The target was the pyrroline-5-carboxylate reductase catalytic N-terminal domain-containing protein from Enterobacterales.

Target sequence: MKRTGILGLDALTEALVRDLFLADPDAQVFLSPGTGERAQRLSQEFPCWTLEDPQALVDEVDVLIISSDAASRPELYDRVQLRRALNLVSLVPEVSSQALRKCFRQAE

Starting minibinder sequence: GVEITVDTYDPNQPRIIKFRPLSASPKTLRKLRKLVIFFIKAVAAEDLDNPFGGEELEEKDGVRRYRVPDNAN

Here is the predicted structure of the unmutated complex.
Amino acid sequence: MKRTGILGLDALTEALVRDLFLADPDAQVFLSPGTGERAQRLSQEFPCWTLEDPQALVDEVDVLIISSDAASRPELYDRVQLRRALNLVSLVPEVSSQALRKCFRQAE
Amino acid sequence: GVEITVDTYDPNQPRIIKFRPLSASPKTLRKLRKLVIFFIKAVAAEDLDNPFGGEELEEKDGVRRYRVPDNAN
């Protein structure tokens, strides 16, 4: 079973999380940041985990979903180091995958 | 429909899957969410060829593009 991370909650990713739990009640879902109203609401309704540190989120999951909310707030991910085994899912239609790669912390 | 891009450009970097709605309609957004969930549950666990069932448009520089209509199963 894959662990799924949501970086940034907005209307689309909240609906996605609800749909995921409806399709799979045993879904393993991690949210960051955990302090917003959407994250708190989801955690009260579903067995989600919340993680304030975006790097901790990345380290915990197999699939990372990037929202348009996260894309509007670069402080959520500009210090985050990705790893090879991660599947990165972009829900940011205006940003190409090549541009998205450059948004994360680069290895040297 | 929904356009899906699968970017495996750099084998030392994570695979990037982008889901782009081709309209703002609720039907298209629901289809998008279903495709993402399908990816999470089935495709992410396996390296499958064209698992979304859409029309493959082009492959260039390690990036494959698919178009999935709203009514596709």

Every structure and change in binding described here was computed for the variant in question, and none was measured.

The first step, R15I+R33E, gave a poorer predicted binder than the starting design. Arg33, in the binder's helix, had rested against target Leu12, Ala15 and Leu16 and formed a salt bridge with Asp19. Glu33 kept only the Leu12 contact and put a negative charge near that aspartate. On the binder's second strand, Ile15 retained the backbone hydrogen bond to target Leu88 but lost arginine's hydrogen bond to Asn87. Charge repulsion was a plausible cause, although the paired edits could not be separated. The starting design remained the incumbent.

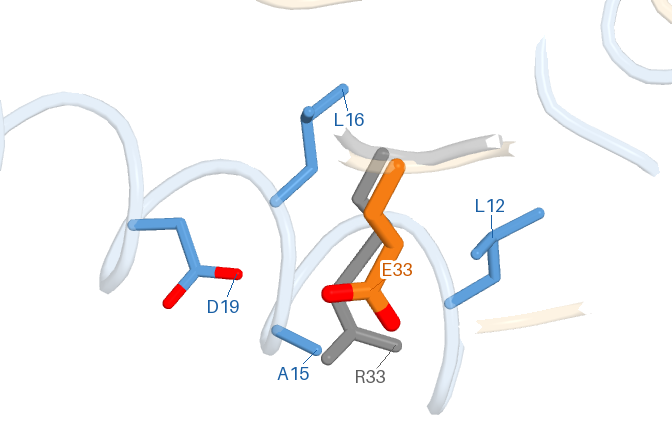
R33E is shown with the old side chain in gray, the new one in orange, and target Leu12, Ala15, Leu16 and Asp19 in blue. These views use one predicted model apiece and draw its polar contacts as dashes; the discussion ignores those that don't recur across predictions.

With V36K, computed binding went down. Val36 of the binder's helix had lain against target Leu16, whereas the lysine reached to Leu91, and the backbone hydrogen bond between binder Phe19 and target Ser90 disappeared. A long, charged side chain probably suited this leucine-rich surface less well than a compact, nonpolar one.

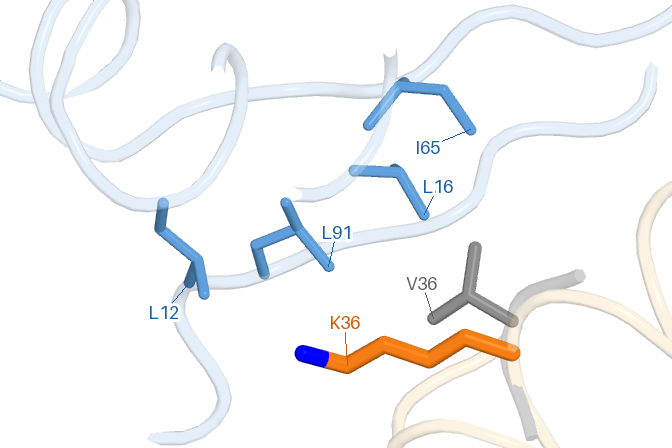
V36K is shown with target Leu12, Leu16, Ile65 and Leu91.

A44K was predicted to be harmless. Farther along the binder's helix, Ala44 had only grazed target Lys2, Val63 and Asn87. The new lysine lay against Lys2, and binder Val43 met target Val63. These added contacts brought no evident advantage, so the incumbent was kept.

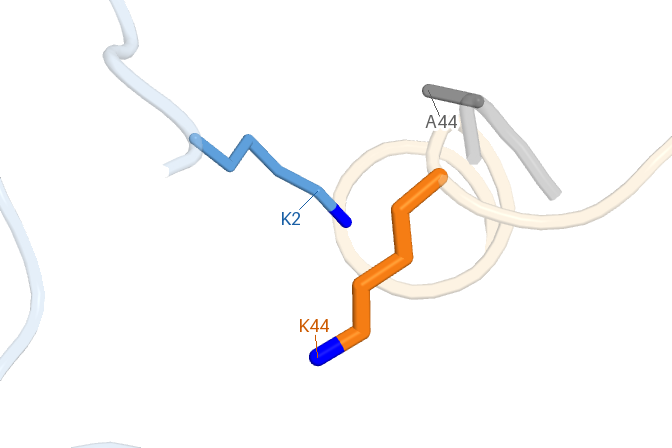
A44K is shown beside target Lys2, with the old binder superimposed on the new pose.

The modelled interaction got much weaker with R20K+L32P. Lys20, on the binder's second strand, touched target Pro93 as arginine had, but Pro32 made no lasting contact where leucine had met target Leu12. Binder Lys18 also lost its contact with target Ser90 and its hydrogen bond to Pro93. Proline lacks the amide hydrogen that a helix uses for internal bonding, making L32P the likelier cause, though neither edit was tested alone.

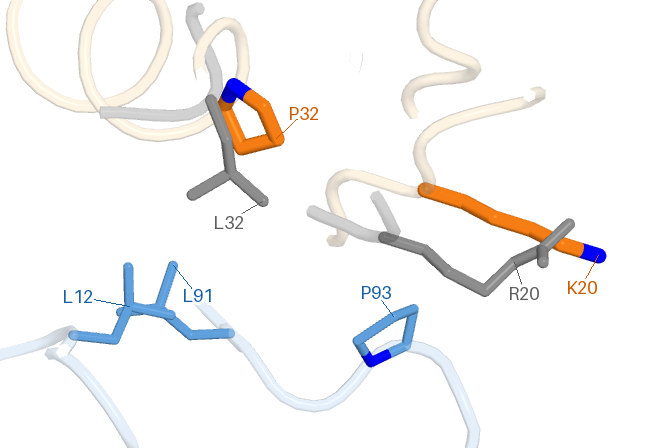
R20K+L32P is shown with target Leu12, Leu91 and Pro93.

R15K left computed binding about where it was and was not adopted. Lysine gave up the hydrogen bond to target Asn87 while preserving the backbone pairing with Leu88. This suggested that the main chain mattered more than the side chain at this position of the binder's strand.

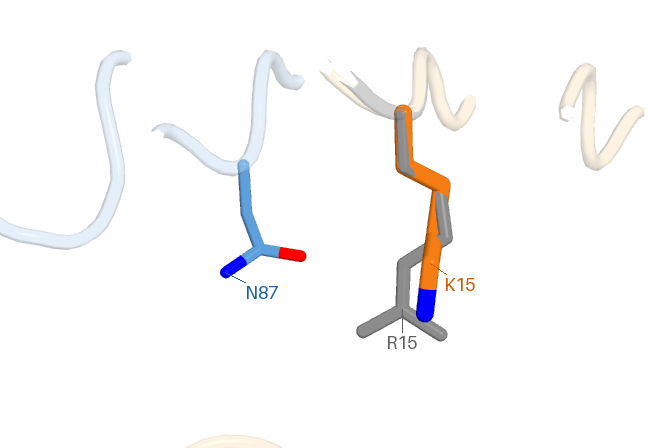
R15K is shown next to target Asn87.

The next step, R33K+A44Q, produced neither a better nor a poorer predicted binder. Lys33 kept the contacts with target Leu12, Ala15 and Leu16 and the salt bridge to Asp19, while Gln44 reached target Lys2. Lysine, like arginine, carries a positive charge at the end of a flexible hydrocarbon chain, which probably let it serve both the nonpolar patch and the neighboring acid. The incumbent stayed.

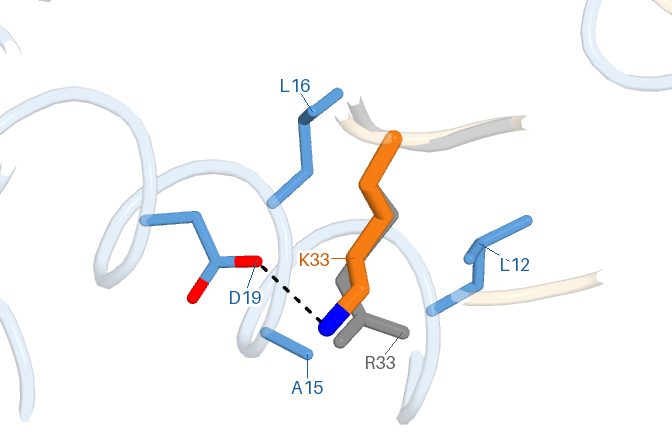
R33K is shown among target Leu12, Ala15, Leu16 and Asp19.

K18L was predicted to strengthen binding. On the binder's second strand, Lys18 had touched target Ser90 and Pro93 and donated hydrogen bonds to the backbone of Pro93 and Val95. Leucine kept only the Ser90 contact, but binder Pro21 now met target Pro93 and binder Ala44 met target Lys2. Lysine's hydrogen bonds may not have repaid the cost of restraining a flexible side chain and partly removing its charge from water. The K18L variant became the incumbent.

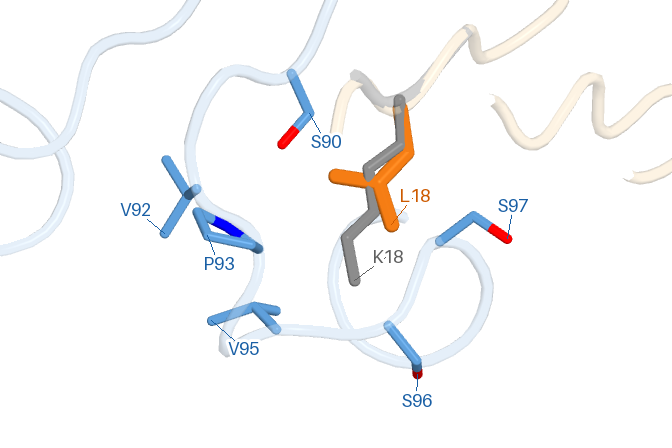
K18L is shown with target Ser90, Val92, Pro93, Val95, Ser96 and Ser97.

Adding Q13L made little difference to the modelled interaction. Gln13, in a binder loop, had only brushed target Arg84 and Arg101, whereas leucine lay against Arg101 and Arg105. Meanwhile, the backbones of binder Asp7 and Pro14 lost their hydrogen bonds to target Arg101. The gains and losses may have offset each other, and the edit was set aside.

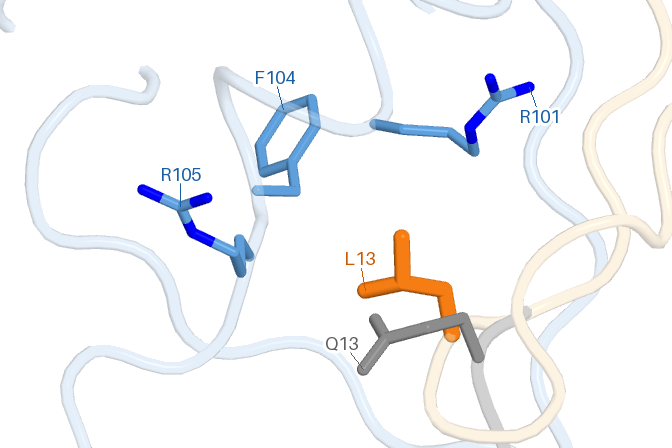
Q13L is shown near target Arg101, Phe104 and Arg105.

Computed binding also held level with I16Y. Ile16, on the binder's second strand, had contacted target Leu88, Ser97, Leu100 and Arg101, and tyrosine kept all of these except Ser97. The site appeared to accommodate an aromatic ring without rewarding the extra bulk, so isoleucine was retained.

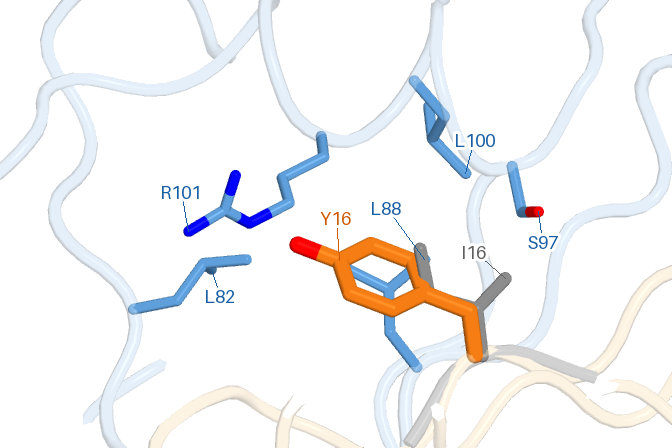
I16Y is shown with target Leu82, Leu88, Ser97, Leu100 and Arg101.

R15P+I17V was predicted to be harmless, and the incumbent was unchanged. Pro15 lost the hydrogen bond to target Asn87 but still paired with the backbone of Leu88, while Val17 kept isoleucine's backbone bonds to target Leu88 and Ser90. Proline often disrupts strands, yet its carbonyl can still accept a hydrogen bond, which may explain why the pairing survived. A neutral result for the pair did not establish that each edit was neutral alone.

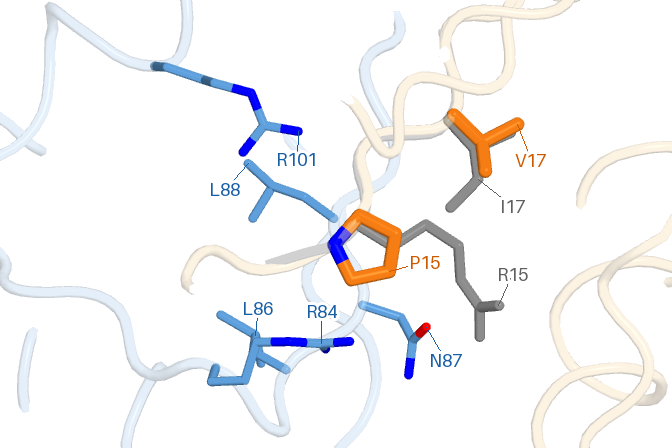
R15P+I17V is shown with target Arg84, Leu86, Asn87, Leu88 and Arg101.

Y9S+Q13Y yielded a better predicted binder. Both loop residues had previously made only glancing contact with the target. Ser9 now formed a hydrogen bond to target Arg101, while Tyr13 lay against Arg101 and Gln106 and bonded to the backbone of Leu100 and Phe104. Tyrosine offers both a broad ring and a polar hydroxyl, a combination that plausibly suited this mixed surface, although the credit could not be divided between the edits. Both joined K18L in the new incumbent.

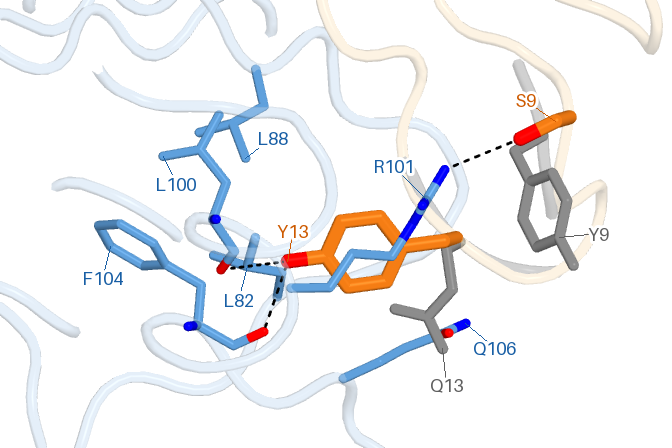
Y9S+Q13Y is shown with target Leu82, Leu88, Leu100, Arg101, Phe104 and Gln106.

Computed binding went down sharply with R33W. Tryptophan still touched target Leu12 and Ala15, but lost arginine's contact with Leu16 and its salt bridge to Asp19. Away from the helix, binder Asn12 and Tyr13 lost their contacts with target Gln106. Together with the earlier glutamate and lysine variants, this suggested that nonpolar bulk could not replace a flexible, positively charged side chain at binder position 33.

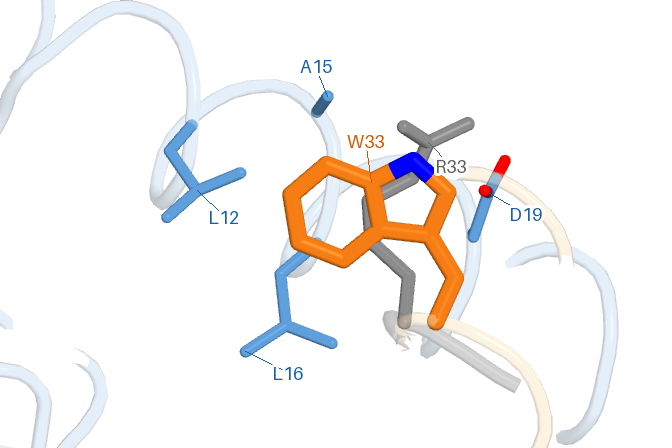
R33W is shown against target Leu12, Ala15, Leu16 and Asp19.

I16S+R20M was predicted to weaken binding. In the incumbent, Ile16 had rested on target Ser97 and Arg101, whereas the small, polar serine scarcely reached Leu88 and Ser97. Met20 gained a contact with target Pro93 where arginine no longer had a stable partner. Since tyrosine had been tolerated at binder position 16, lost side-chain bulk was a reasonable explanation, but an effect of R20M could not be excluded.

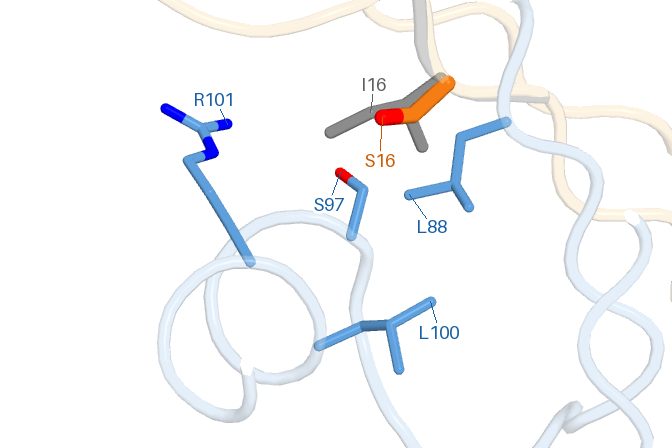
I16S is shown with target Leu88, Ser97, Leu100 and Arg101.

The modelled interaction was about as strong with R15S as without it. Serine preserved the backbone hydrogen bonds to target Leu86 and Leu88 and lost the bond to Asn87. Once again, strand pairing at this binder position seemed largely indifferent to the side chain, and the incumbent kept its arginine.

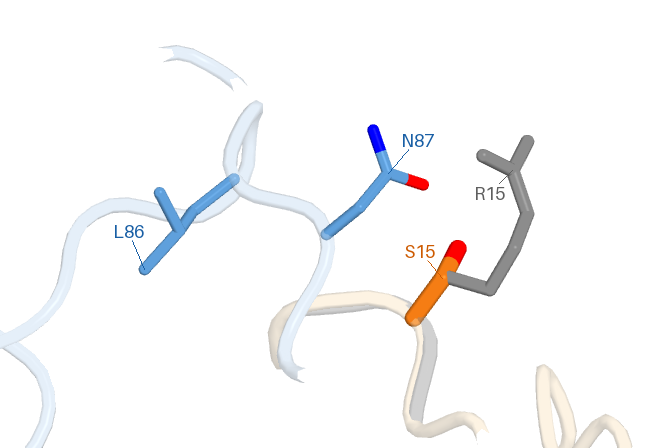
R15S is shown beside target Leu86 and Asn87.

Y13D was predicted to be harmful. Aspartate formed a salt bridge with target Arg101, but gave up tyrosine's packing against Arg101 and Gln106 and its hydrogen bonds to the backbone of Leu100 and Phe104. Binder Ser9 also lost its bond to target Arg101. A complementary charge apparently could not make up for the ring's reach and surface, which supported a role for Tyr13 in the incumbent's loop.

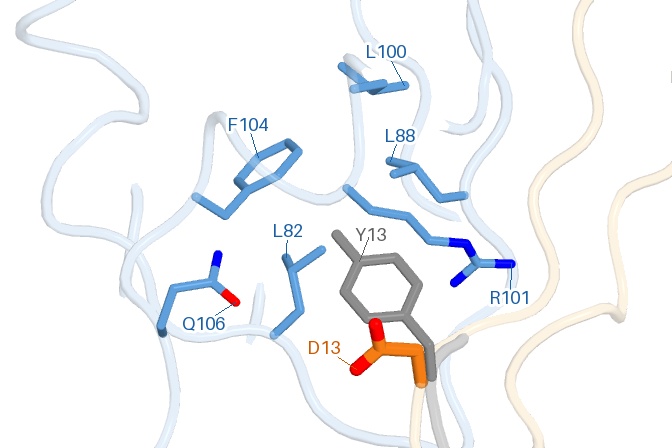
Y13D is shown with target Leu82, Leu88, Leu100, Arg101, Phe104 and Gln106.

With I17V alone, computed binding went up. Valine preserved the strand's backbone bonds to target Leu88 and Ser90 but dropped isoleucine's contact with Val89, and the binder's loop lost contacts with target Phe104 and Gln106. These losses did not explain the improvement. The earlier neutral step containing I17V had included R15P and lacked the two loop edits, and either difference could have mattered. I17V was carried into the incumbent.

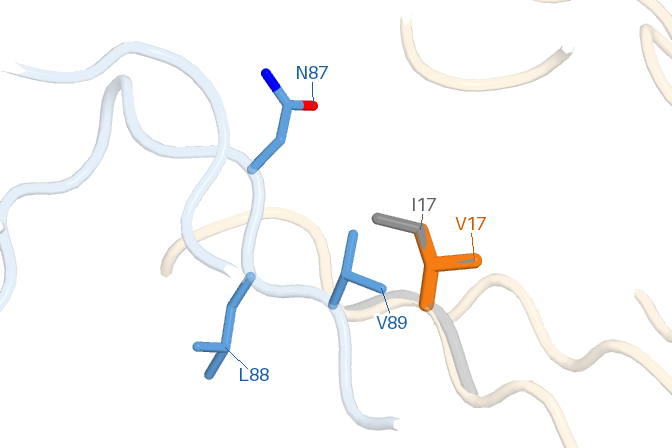
I17V is shown with target Asn87, Leu88 and Val89.

V17L made a much poorer predicted binder. Leucine kept the backbone pairing, touched target Val89 and restored the loop contacts with Phe104 and Gln106. However, binder Pro14, Val43 and Ala44 lost their respective contacts with target Arg83, Asn87 and Lys2. Valine and isoleucine branch at the beta carbon and favor an extended strand, whereas leucine branches farther out, so its shape may have disturbed how the strand and helix sat on the target.

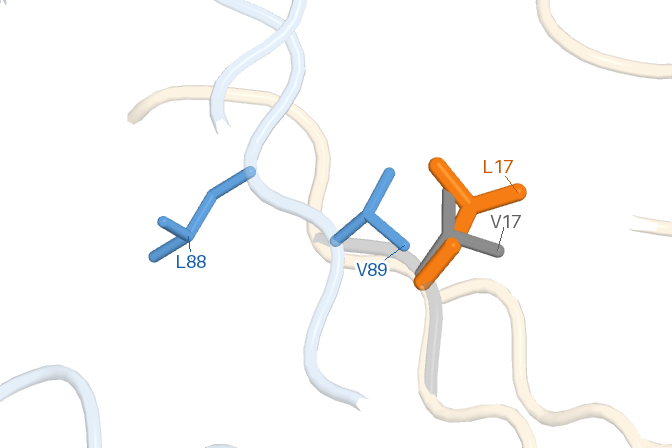
V17L is shown next to target Leu88 and Val89.

V17S+L32F was predicted to weaken binding greatly. The binder shifted on the target, and Ser17 bonded to target Ser97 in place of the backbone pairing with Leu88 and Ser90. In the binder's helix, Phe32 met target Leu91 where leucine had met Leu12. Binder Asp7 also lost its hydrogen bond to target Ser97 and its salt bridge to Arg101. Either a weaker strand former or a bulkier helix residue could have caused the shift, and neither edit was kept.

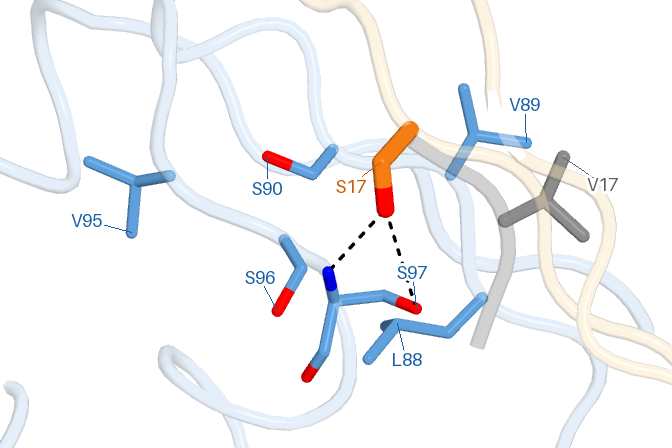
V17S is shown with target Leu88, Val89, Ser90, Val95, Ser96 and Ser97.

The best design overall carried Y9S+Q13Y+I17V+K18L. It was a far better predicted binder than the start, and its interface was modelled with confidence.

Final sequence: GVEITVDTSDPNYPRIVLFRPLSASPKTLRKLRKLVIFFIKAVAAEDLDNPFGGEELEEKDGVRRYRVPDNAN

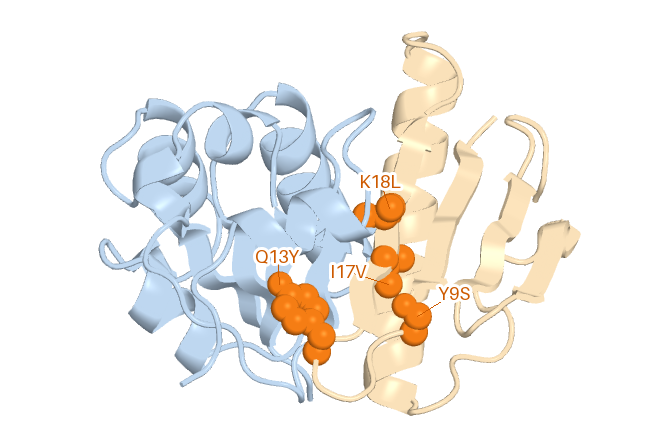
The whole final complex is shown with the target in pale blue, the binder in pale orange, and the side chains that differ from the start as orange spheres.

The predictions favored a binder whose strand paired through the backbone of positions 15, 17 and 19 with target Leu86, Leu88 and Ser90. Binder position 15 accepted varied side chains, while position 16 appeared to need a sizeable one, such as isoleucine or tyrosine. Valine did best at position 17, leucine surpassed lysine at 18, and Phe19 covered target Val89 and Leu91. Ahead of that strand, the preferred arrangement engaged target Arg101 through a salt bridge from binder Asp7, a hydrogen bond from Ser9 and packing from Tyr13.

Along the binder's helix, the predictions favored nonpolar Leu32, Val36, Ile37 and Ile40 against the target's Leu12, Leu16 and Leu20, with arginine or lysine at binder position 33 to meet target Asp19. Binder Phe39 and Val43 extended the packing around target Asn87, and binder position 44 tolerated larger polar residues. The single edits to avoid were aspartate at 13, leucine at 17, tryptophan at 33 and lysine at 36. Serine at 16 or 17, proline or phenylalanine at 32 and glutamate at 33 were also suspect, although each appeared in a poorer predicted binder only alongside another edit.